Biochemist: How does an antibody cover exposed aromatic rings without stranding the charged and polar groups between them? That is the problem posed by this mostly beta-strand site on a minor tail protein from Bowservirus.

The target is: MIITGAFLAESVIGNDGKFYVWGGAVTEWGRPPGASVSIPLVLLLQAEPGDTTTSLPGELFTPDGSSHELRFDVLPAALEGTDVGWLSAGINLGPENPDGRYIILVGDVSLPVRLITRP

The starting Fv is: VH: QVQLVQSGAEVKKPGSSVKVSCKASGGTSVFYIMSWVRQAPGQGLEWMGGIIEHVGKINYAQKFQGRVTITADESTSTAYMELSSLRSEDTAVYYCARLLIGILQNDLDDGDDEDIWGQGTTVTVSS VL: QSALTQPASVSASPGQSITISCTGTSSDVGELLSVSWYQQHPGKAPKLLIFDVSKRPSGVSHRFSGSKSGNTASLTISGLQAEDEADYYCASITLDRSFVFGTGTKVTVL

Folding the sequences together gives this model.
């Protein structure tokens, strides 16, 4: 399974094998004090011959220099019986996650996003 | 299994306000799963506003903009809807619900493909 | 503000199939996005039957199917049963990320 592209967005809605995006190319995410957020991520996918992949790894780098594993389930609907598809997933950040620069690493793609608390 | 339990029926005078509560059980965050829907007697369903799942932002239907305020308290797993300047046509059953709006593919597991509705709160506006 | 338009009522005999239409009434709705269908029995909260045009939640009978063509979505109930007598609503997301219910259809089983 090859990740051929990735991006962050404000909202993603699947419709009839395609997706609609509001506010693509997210680089910042605002939250109320104490709120949890879920930042939409889209992965563009290409299956290899004989591909049985059911999960894709990723990594989240936090502002304090620590890293956390991410996992993205590859459900049958992601490909819809083809070798090219997509999935969407929420990157969850809670109140315990400090404001600052986060980096999402998936495949060969690096996606920085700045978490900001707004009154 | 998530349940939504709403506050009890209310009788209000025109010009007053009503605040309906909706308590979630079963571990679901309230910041991005609640919608408010009303239904007047003999009428259809009417979406008033809600938190868009995955964005954590509250949207309001244009009809209610300026009269409705939706809030949430994560510490008590409770959402609130306040409707001000009540009129007789605001007499209705008010529901809180988790609607499947903007669902992400990795959220289609068992239990994530069902909507969840509160029991409804009857609000009667009469003089 | 624009509503999704449904027929006010549909009736058929047990075992027949019916189709309920749901049409966007203006360009303000745009293409119908993430169409869902709800069933409501008298005195009860609505229940989701179909989401994302044609997908059924776990536990919803295969007798219910959904489709879309252009700006019109359809709910088909095959093998009509007495308990299918209820009100049915479509819903869609608007381009400004709000939610709209259709006008509702009363299904009567003869």
């Amino acid at each position: 399974m090859i990740i051929t592209g990735a991006f962050l967005a404000e909202s993603v809605i699947g419709n009839d094998g395609k997706f609609y995006v509001w506010g693509g190319a997210v680089t910042e995410w605002g939250r109320p004090p104490g709120a949890s957020v879920s930042i939409p991520l889209v992965l563009l996918l290409q299956a290899e011959p004989g591909d049985t992949t059911t999960s894709l790894p990723g990594e989240l780098f936090t502002p304090d220099g620590s890293s956390h594993e991410l996992r993205f389930d590859v459900l049958p609907a992601a490909l819809e019986g083809t070798d090219v598809g997509w999935l969407s997933a929420g990157i969850n950040l809670g109140p315990e996650n400090p404001d600052g620069r986060y980096i999402i690493l998936v495949g060969d793609v690096s996606l920085p996003v700045r978490l900001i608390t707004r009154p | 299994q998530v349940q939504l339990v709403q506050s009890g029926a209310e009788v209000k005078k025109p010009g007053s306000s009503v605040k309906v509560s909706c308590k979630a059980s079963g571990g679901t965050s309230v910041f991005y799963i609640m919608s408010w829907v009303r239904q007047a007697p003999g009428q259809g369903l009417e979406w008033m506003g809600g938190i868009i799942e995955h964005v954590g932002k509250i949207n309001y239907a244009q009809k209610f903009q300026g009269r409705v305020t939706i809030t949430a308290d994560e510490s008590t797993s409770t959402a609130y809807m306040e409707l001000s300047s009540l009129r007789s046509e605001d007499t209705a059953v008010y529901y809180c619900a988790r609607l499947l709006i903007g669902i992400l593919q990795n959220d289609l597991d068992d239990g994530d493909d069902e909507d969840i509705w509160g029991q409804g709160t009857t609000v009667t506006v009469s003089s | 503000q624009s509503a999704l338009t449904q027929p006010a009522s549909v009736s058929a005999s047990p075992g027949q199939s019916i189709t309920i239409s749901c049409t966007g009434t203006s360009s303000d709705v745009g293409e119908l996005l993430s169409v869902s269908w709800y069933q409501q029995h008298p005195g009860k909260a609505p229940k989701l039957l179909i989401f994302d045009v044609s997908k059924r939640p776990s536990g919803v009978s295969h007798r219910f199917s959904g489709s879309k063509s252009g700006n019109t979505a359809s709910l088909t109930i095959s093998g009509l049963q007495a308990e299918d007598e209820a009100d049915y609503y479509c819903a869609s997301i608007t381009l400004d990320r709000s939610f709209v219910f259709g006008t509702g259809t009363k299904v009567t089983v003869l």

Structural biologist: The structures and binding effects, however plausible, are all computed, not measured. Numbering runs sequentially along each chain. At the start, heavy-chain L104 lies against target S88 and A89, while the light chain engages target E10, I13, Y20 and W22.

Biochemist: Is the candidate with heavy-chain Q105->W a better binder than the starting design?

Structural biologist: No, it is predicted to be poorer. This CDR-H3 glutamine rests against target W86, and with tryptophan the complex cannot be placed reliably. The indole may be too bulky.

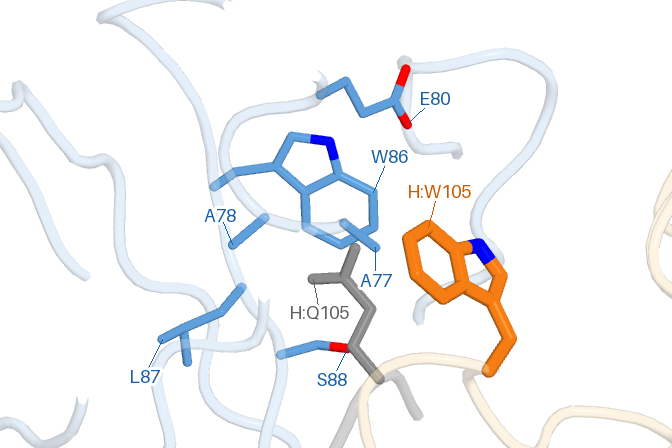
Heavy-chain Q105->W overlaid on the earlier pose near target W86 and S88, with the old side chain gray, the new orange and target residues blue. Throughout, dashed lines are the polar contacts of just the one model drawn; the discussion ignores those that don't recur across predictions.

Biochemist: Could heavy-chain N106->L/light-chain E31->M/light-chain S34->T boost binding?

Structural biologist: No, the prediction is reduced binding. Heavy-chain N106 skims target S88 to G90, light-chain E31 hydrogen-bonds to target Y20, and light-chain S34 grazes target I13 and N15. The candidate has no dependable pose, and no single change can be blamed.

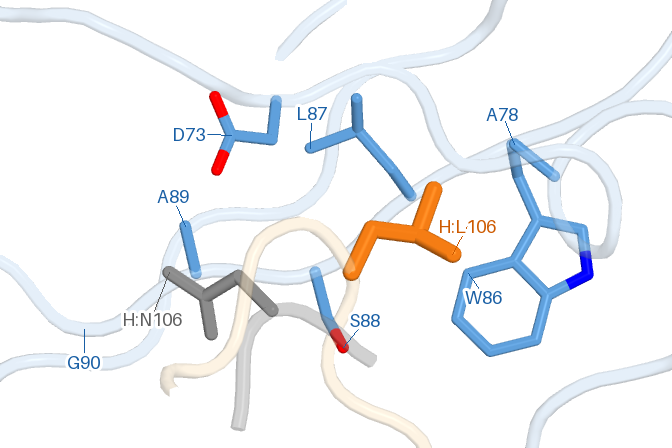
Heavy-chain N106->L overlaid on the earlier pose beside target S88, A89 and G90.

Biochemist: With heavy-chain D112->N, would the binder hold the target more firmly?

Structural biologist: Yes, more firmly in the model, so this becomes the running best. Neither side chain keeps contact with the target, but the binder repositions and heavy-chain N106 gains a hydrogen bond to the target's G90 backbone. Removing a charge from this acidic CDR-H3 may alter how the loop settles.

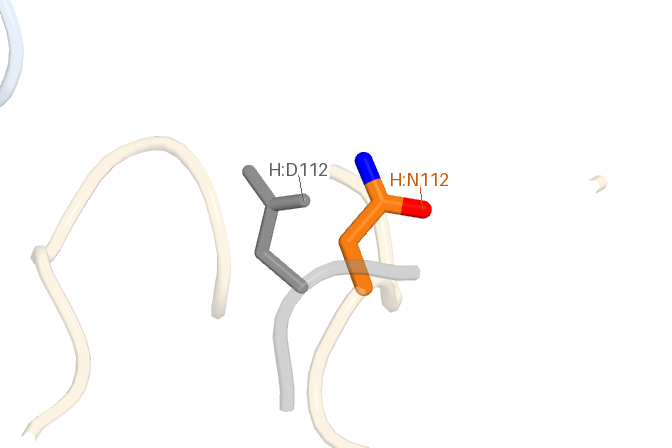
Heavy-chain D112->N, with the old binder overlaid on the new pose and no target residue close enough to draw.

Biochemist: Does light-chain R97->S make a better binder than the running best?

Structural biologist: No, a far poorer one is predicted. The CDR-L3 arginine forms a salt bridge with target E10 and leans on target W22. Serine has neither the charge nor the reach, which probably explains why the pose becomes uncertain.

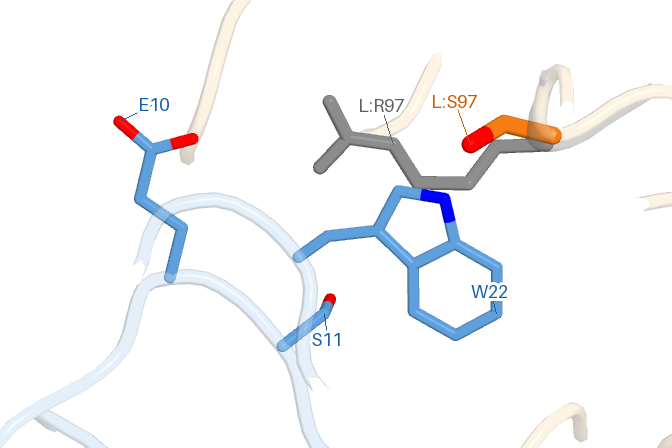
Light-chain R97->S beside target E10, S11 and W22.

Biochemist: Could heavy-chain N106->Y raise affinity?

Structural biologist: No, computed affinity falls. Tyrosine touches target D73, L75 and L87 to A89, and hydrogen-bonds with the D73 and S88 backbones. But the bond to target G90 goes, as does the one from heavy-chain Q105 to the target's D73 backbone. The ring apparently displaces a better arrangement, despite its broad contact.

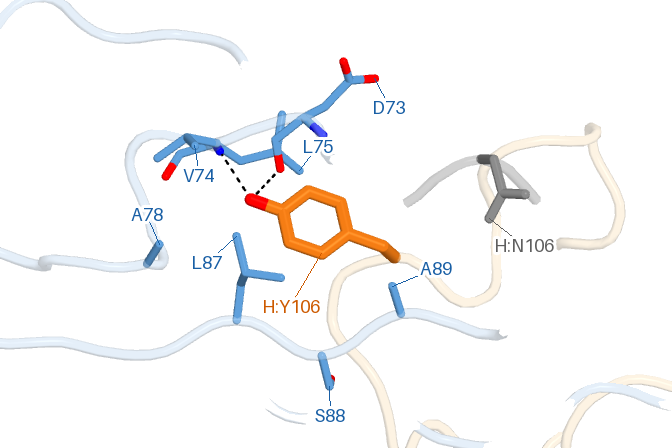
Heavy-chain N106->Y near target D73, L75 and S88, with the old binder overlaid on the new pose.

Biochemist: Would heavy-chain F31->Q/G102->T/I103->V tighten the hold?

Structural biologist: Yes, the predicted hold is firmer, and all three carry forward. In CDR-H1, F31 lies against target W29 and P40, whereas glutamine lightly meets E10, S11, S38 and P40. In CDR-H3, glycine grazes target V12 and I13, threonine only V12, and valine loses isoleucine's faint touch on target S88. Heavy-chain S29 gains contact with target S36. These contacts don't clearly explain the gain, and the credit stays shared.

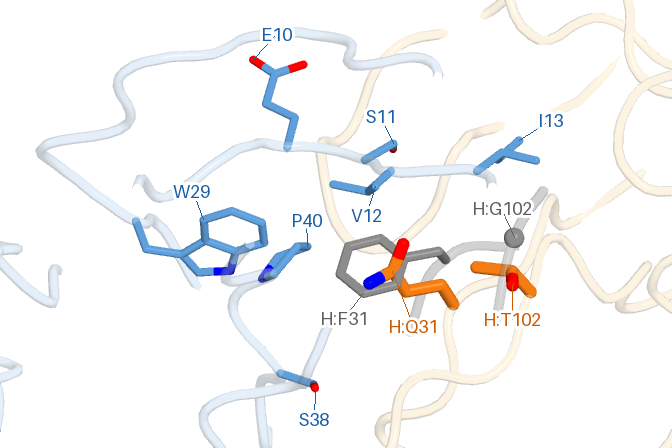
Heavy-chain F31->Q/G102->T near target E10, S11, V12, W29 and P40.

Biochemist: Is the light-chain E31->G candidate the better binder?

Structural biologist: No, it is modelled as poorer. Glycine gives up this CDR-L1 glutamate's hydrogen bonds to target N15 and Y20. The light-chain L32 and L33 backbones bond to N15 instead, but L33 loses its packing there and light-chain K68 loses its salt bridge to target D16. The glutamate seems to position the loop as well.

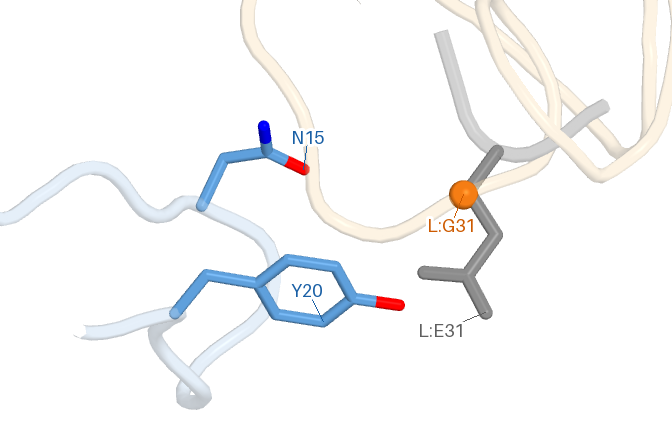
Light-chain E31->G beside target N15 and Y20.

Biochemist: Could heavy-chain S29->Q/Q31->M/L104->V strengthen binding?

Structural biologist: No, it is expected to weaken it greatly. Position 29 trades contact with target S36 for a hydrogen bond to N92, and methionine loses glutamine's light contacts. L104 nestles against target P40, A89 and G90, while valine only brushes L75 and S88. The binder moves, losing its bond to target D73 and salt bridge to D16. Shortening the leucine may contribute, but it isn't tested alone.

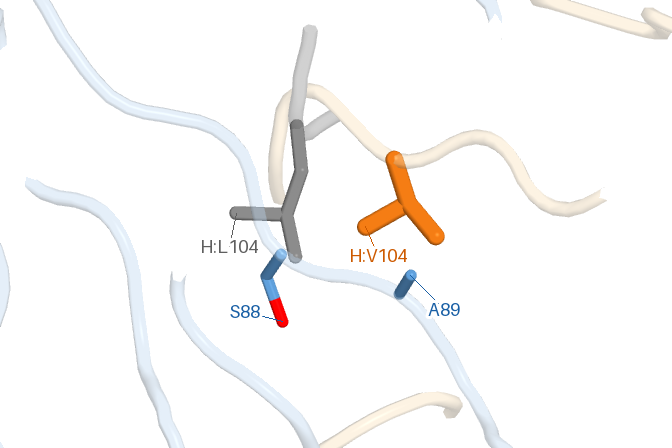
Heavy-chain L104->V near target S88 and A89, with the old binder overlaid on the new pose.

Biochemist: With heavy-chain H54->F/light-chain L95->M/light-chain R97->Y, would the grip be firmer?

Structural biologist: No, far looser by prediction. H54, in CDR-H2, hydrogen-bonds to target S11 and the E10 backbone and rests on W29; phenylalanine merely grazes target G30. Methionine keeps leucine's contacts with target Y20 and W22. Tyrosine touches target S11 and W22 but lacks arginine's salt bridge to E10 and hydrogen bond to S11. Stripping polar partners from that pair is a likely cause.

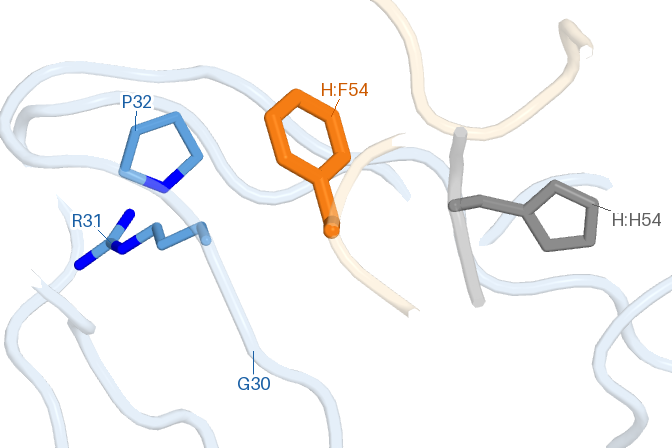
Heavy-chain H54->F near target G30, R31 and P32, with the old binder overlaid on the new pose.

Biochemist: Does light-chain R97->K improve on the running best?

Structural biologist: No, it is a poorer binder in the prediction. Lysine keeps the charge and the contact with target W22, yet loses the bonds to E10 and S11. Arginine's longer reach and forked guanidinium group appear to matter beyond charge.

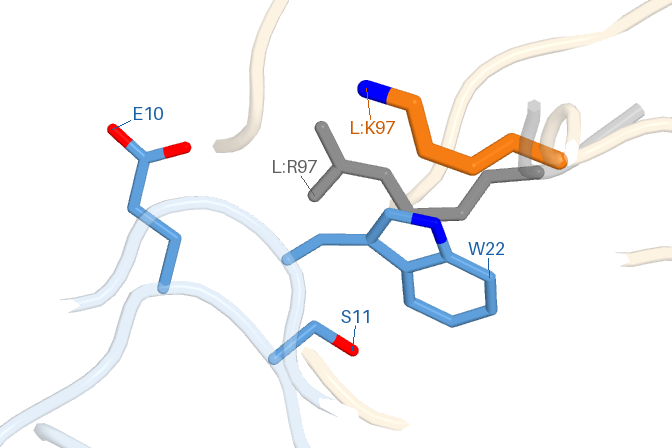
Light-chain R97->K beside target E10, S11 and W22.

Biochemist: Could heavy-chain D107->Y boost binding?

Structural biologist: No, modelled binding drops. Both side chains only skim target S38 and N92, so the ring adds no real packing, and heavy-chain S29 loses touch with target S36. The contacts explain little more.

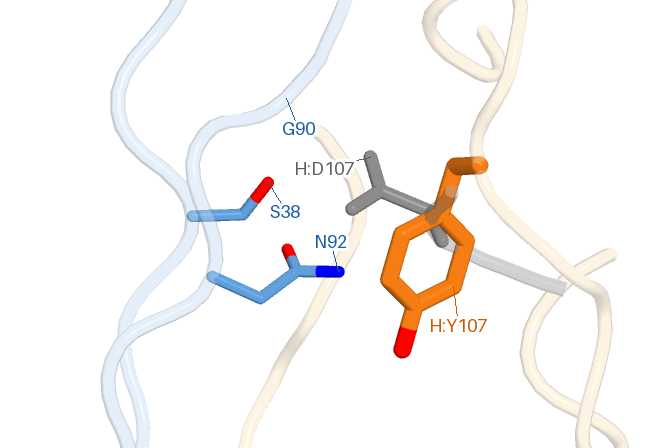
Heavy-chain D107->Y near target S38, G90 and N92.

Biochemist: Would heavy-chain N106->R make it hold more firmly?

Structural biologist: No, it is predicted to hold much less firmly. Asparagine now sits lightly by target A89, G90 and N92, and arginine leaves no trustworthy pose. Together with the tyrosine result, this suggests that large side chains fit badly here.

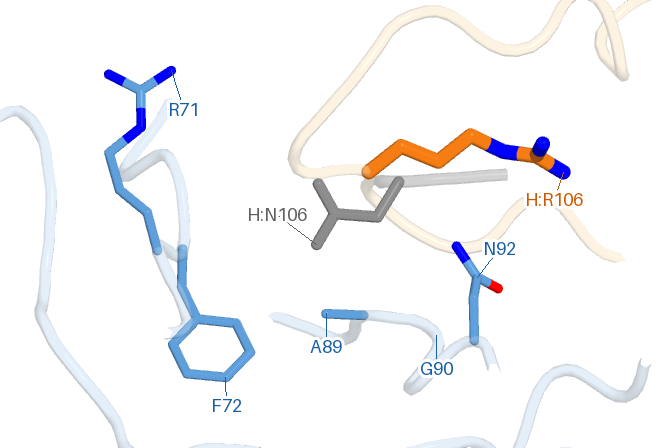
Heavy-chain N106->R near target A89, G90 and N92.

Biochemist: Is the heavy-chain I101->N candidate a better binder?

Structural biologist: No, the computed result is far poorer. This CDR-H3 isoleucine only brushes target I13, yet with asparagine the pose becomes unreliable. A nonpolar side chain may be needed to support the loop.

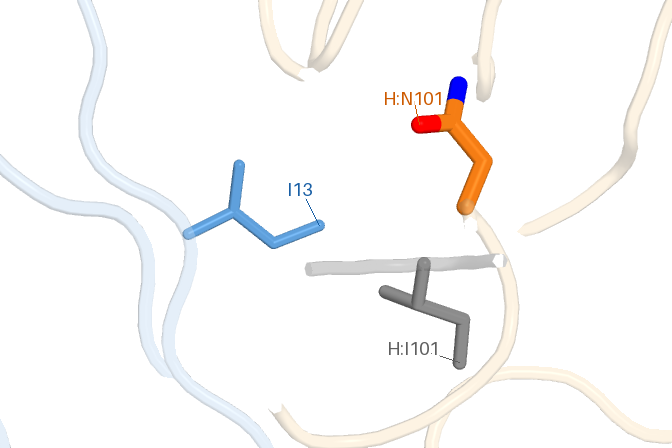
Heavy-chain I101->N overlaid on the earlier pose beside target I13.

Biochemist: Could heavy-chain V55->L/light-chain L95->F/light-chain D96->E increase affinity?

Structural biologist: No, predicted affinity decreases. Heavy-chain position 55 still touches target E10. Phenylalanine keeps the backbone hydrogen bond to target W22 but loses leucine's packing against Y20, and glutamate loses aspartate's slight touch on W22. Light-chain L33 parts from target N15, and K68 from both N15 and D16. The light chain seems less well seated, though no single change is isolated.

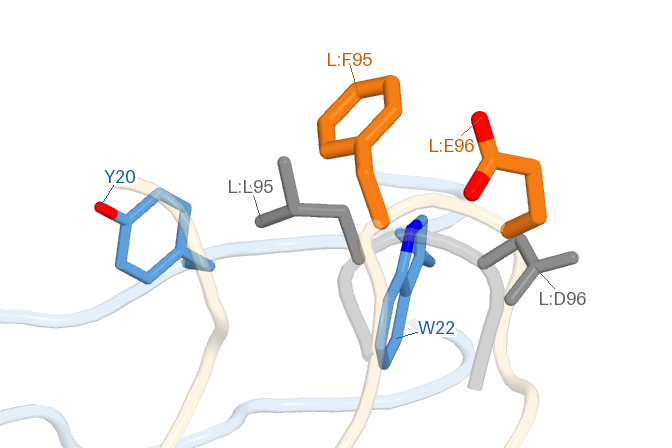
Light-chain L95->F/D96->E beside target Y20 and W22.

Biochemist: With heavy-chain I101->L, would the hold be firmer?

Structural biologist: Yes, the model has it firmer, making this the running best. Leucine grazes target S11 as well as I13, and neighboring heavy-chain T102 now sits snugly against target V12. Unlike asparagine, leucine stays nonpolar, and its different branching may seat the loop better.

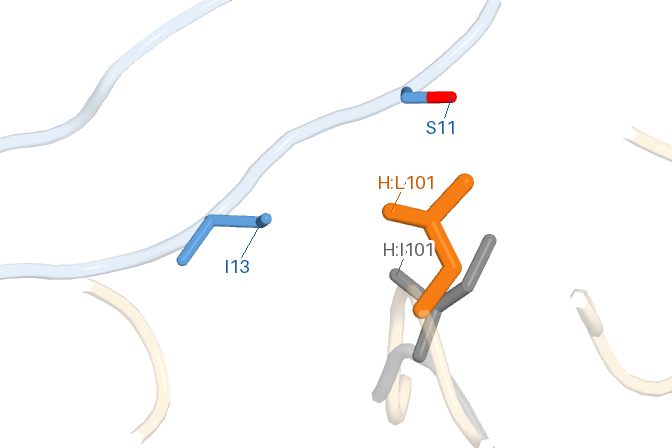
Heavy-chain I101->L beside target S11 and I13.

Biochemist: Does heavy-chain I33->L give a better binder than the running best?

Structural biologist: No, a poorer one is expected. Neither CDR-H1 side chain holds a contact with the target. Light-chain L32 gains a backbone hydrogen bond to target N15, but heavy-chain H54 comes off target W29. The effect is presumably indirect, through packing within the antibody.

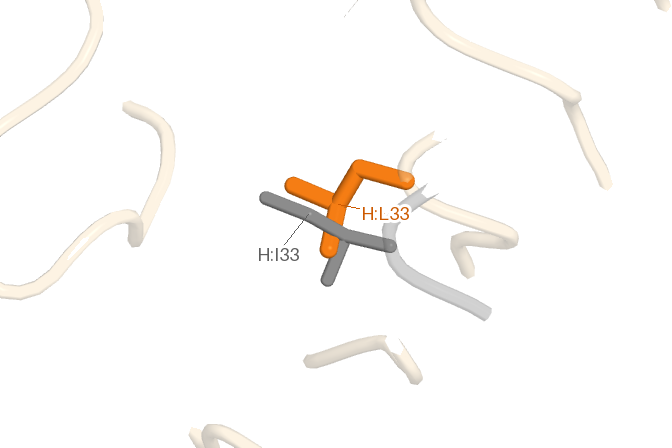
Heavy-chain I33->L, with no target residue close enough to draw.

Biochemist: Which design is best overall?

Structural biologist: The one with heavy-chain F31->Q/I101->L/G102->T/I103->V/D112->N and the original light chain. It is predicted to bind far better than the start, with a confidently modelled interface.

Its sequence is: VH: QVQLVQSGAEVKKPGSSVKVSCKASGGTSVQYIMSWVRQAPGQGLEWMGGIIEHVGKINYAQKFQGRVTITADESTSTAYMELSSLRSEDTAVYYCARLLLTVLQNDLDDGNDEDIWGQGTTVTVSS VL: QSALTQPASVSASPGQSITISCTGTSSDVGELLSVSWYQQHPGKAPKLLIFDVSKRPSGVSHRFSGSKSGNTASLTISGLQAEDEADYYCASITLDRSFVFGTGTKVTVL

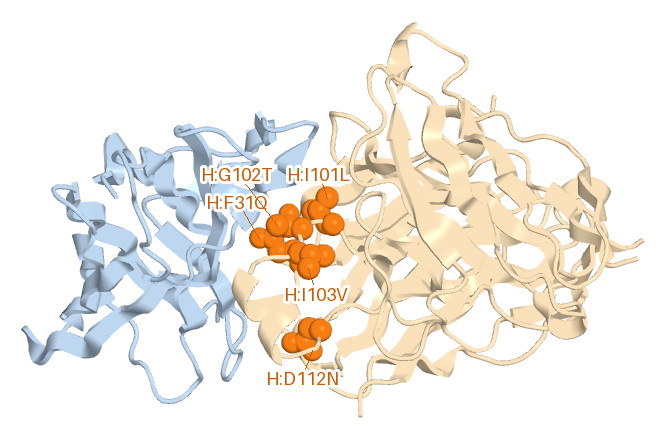
The final complex, with the target pale blue, the binder pale orange and the side chains that differ from the start as orange spheres.

Biochemist: So what does this target want from a binder?

Structural biologist: The predictions favor polar partners around target E10 and S11: arginine at light-chain 97, with heavy-chain H54 and Q31 also hydrogen-bonding there in the final model. Light-chain E31 bonds to target N15 and Y20, and framework salt bridges join light-chain K68 to target D16 and heavy-chain E74 to target R118.

Aliphatic side chains supply much of the packing: light-chain L33 and L95 against target Y20, light-chain I93 against I13, and heavy-chain L104 against P40, S88 and A89. In heavy-chain CDR-H3, the models favor leucine at 101 and neutral asparagine at 112. T102, Q105 and N106 offer modest polar groups to the target backbone at V12, D73 and G90 respectively.

They disfavor bulky replacements at heavy-chain 105 to 107, asparagine at heavy-chain 101, removing the light-chain E31 side chain, and even lysine for light-chain R97. Isoleucine and leucine are not interchangeable either: leucine is favored at heavy-chain 101, but isoleucine at heavy-chain 33.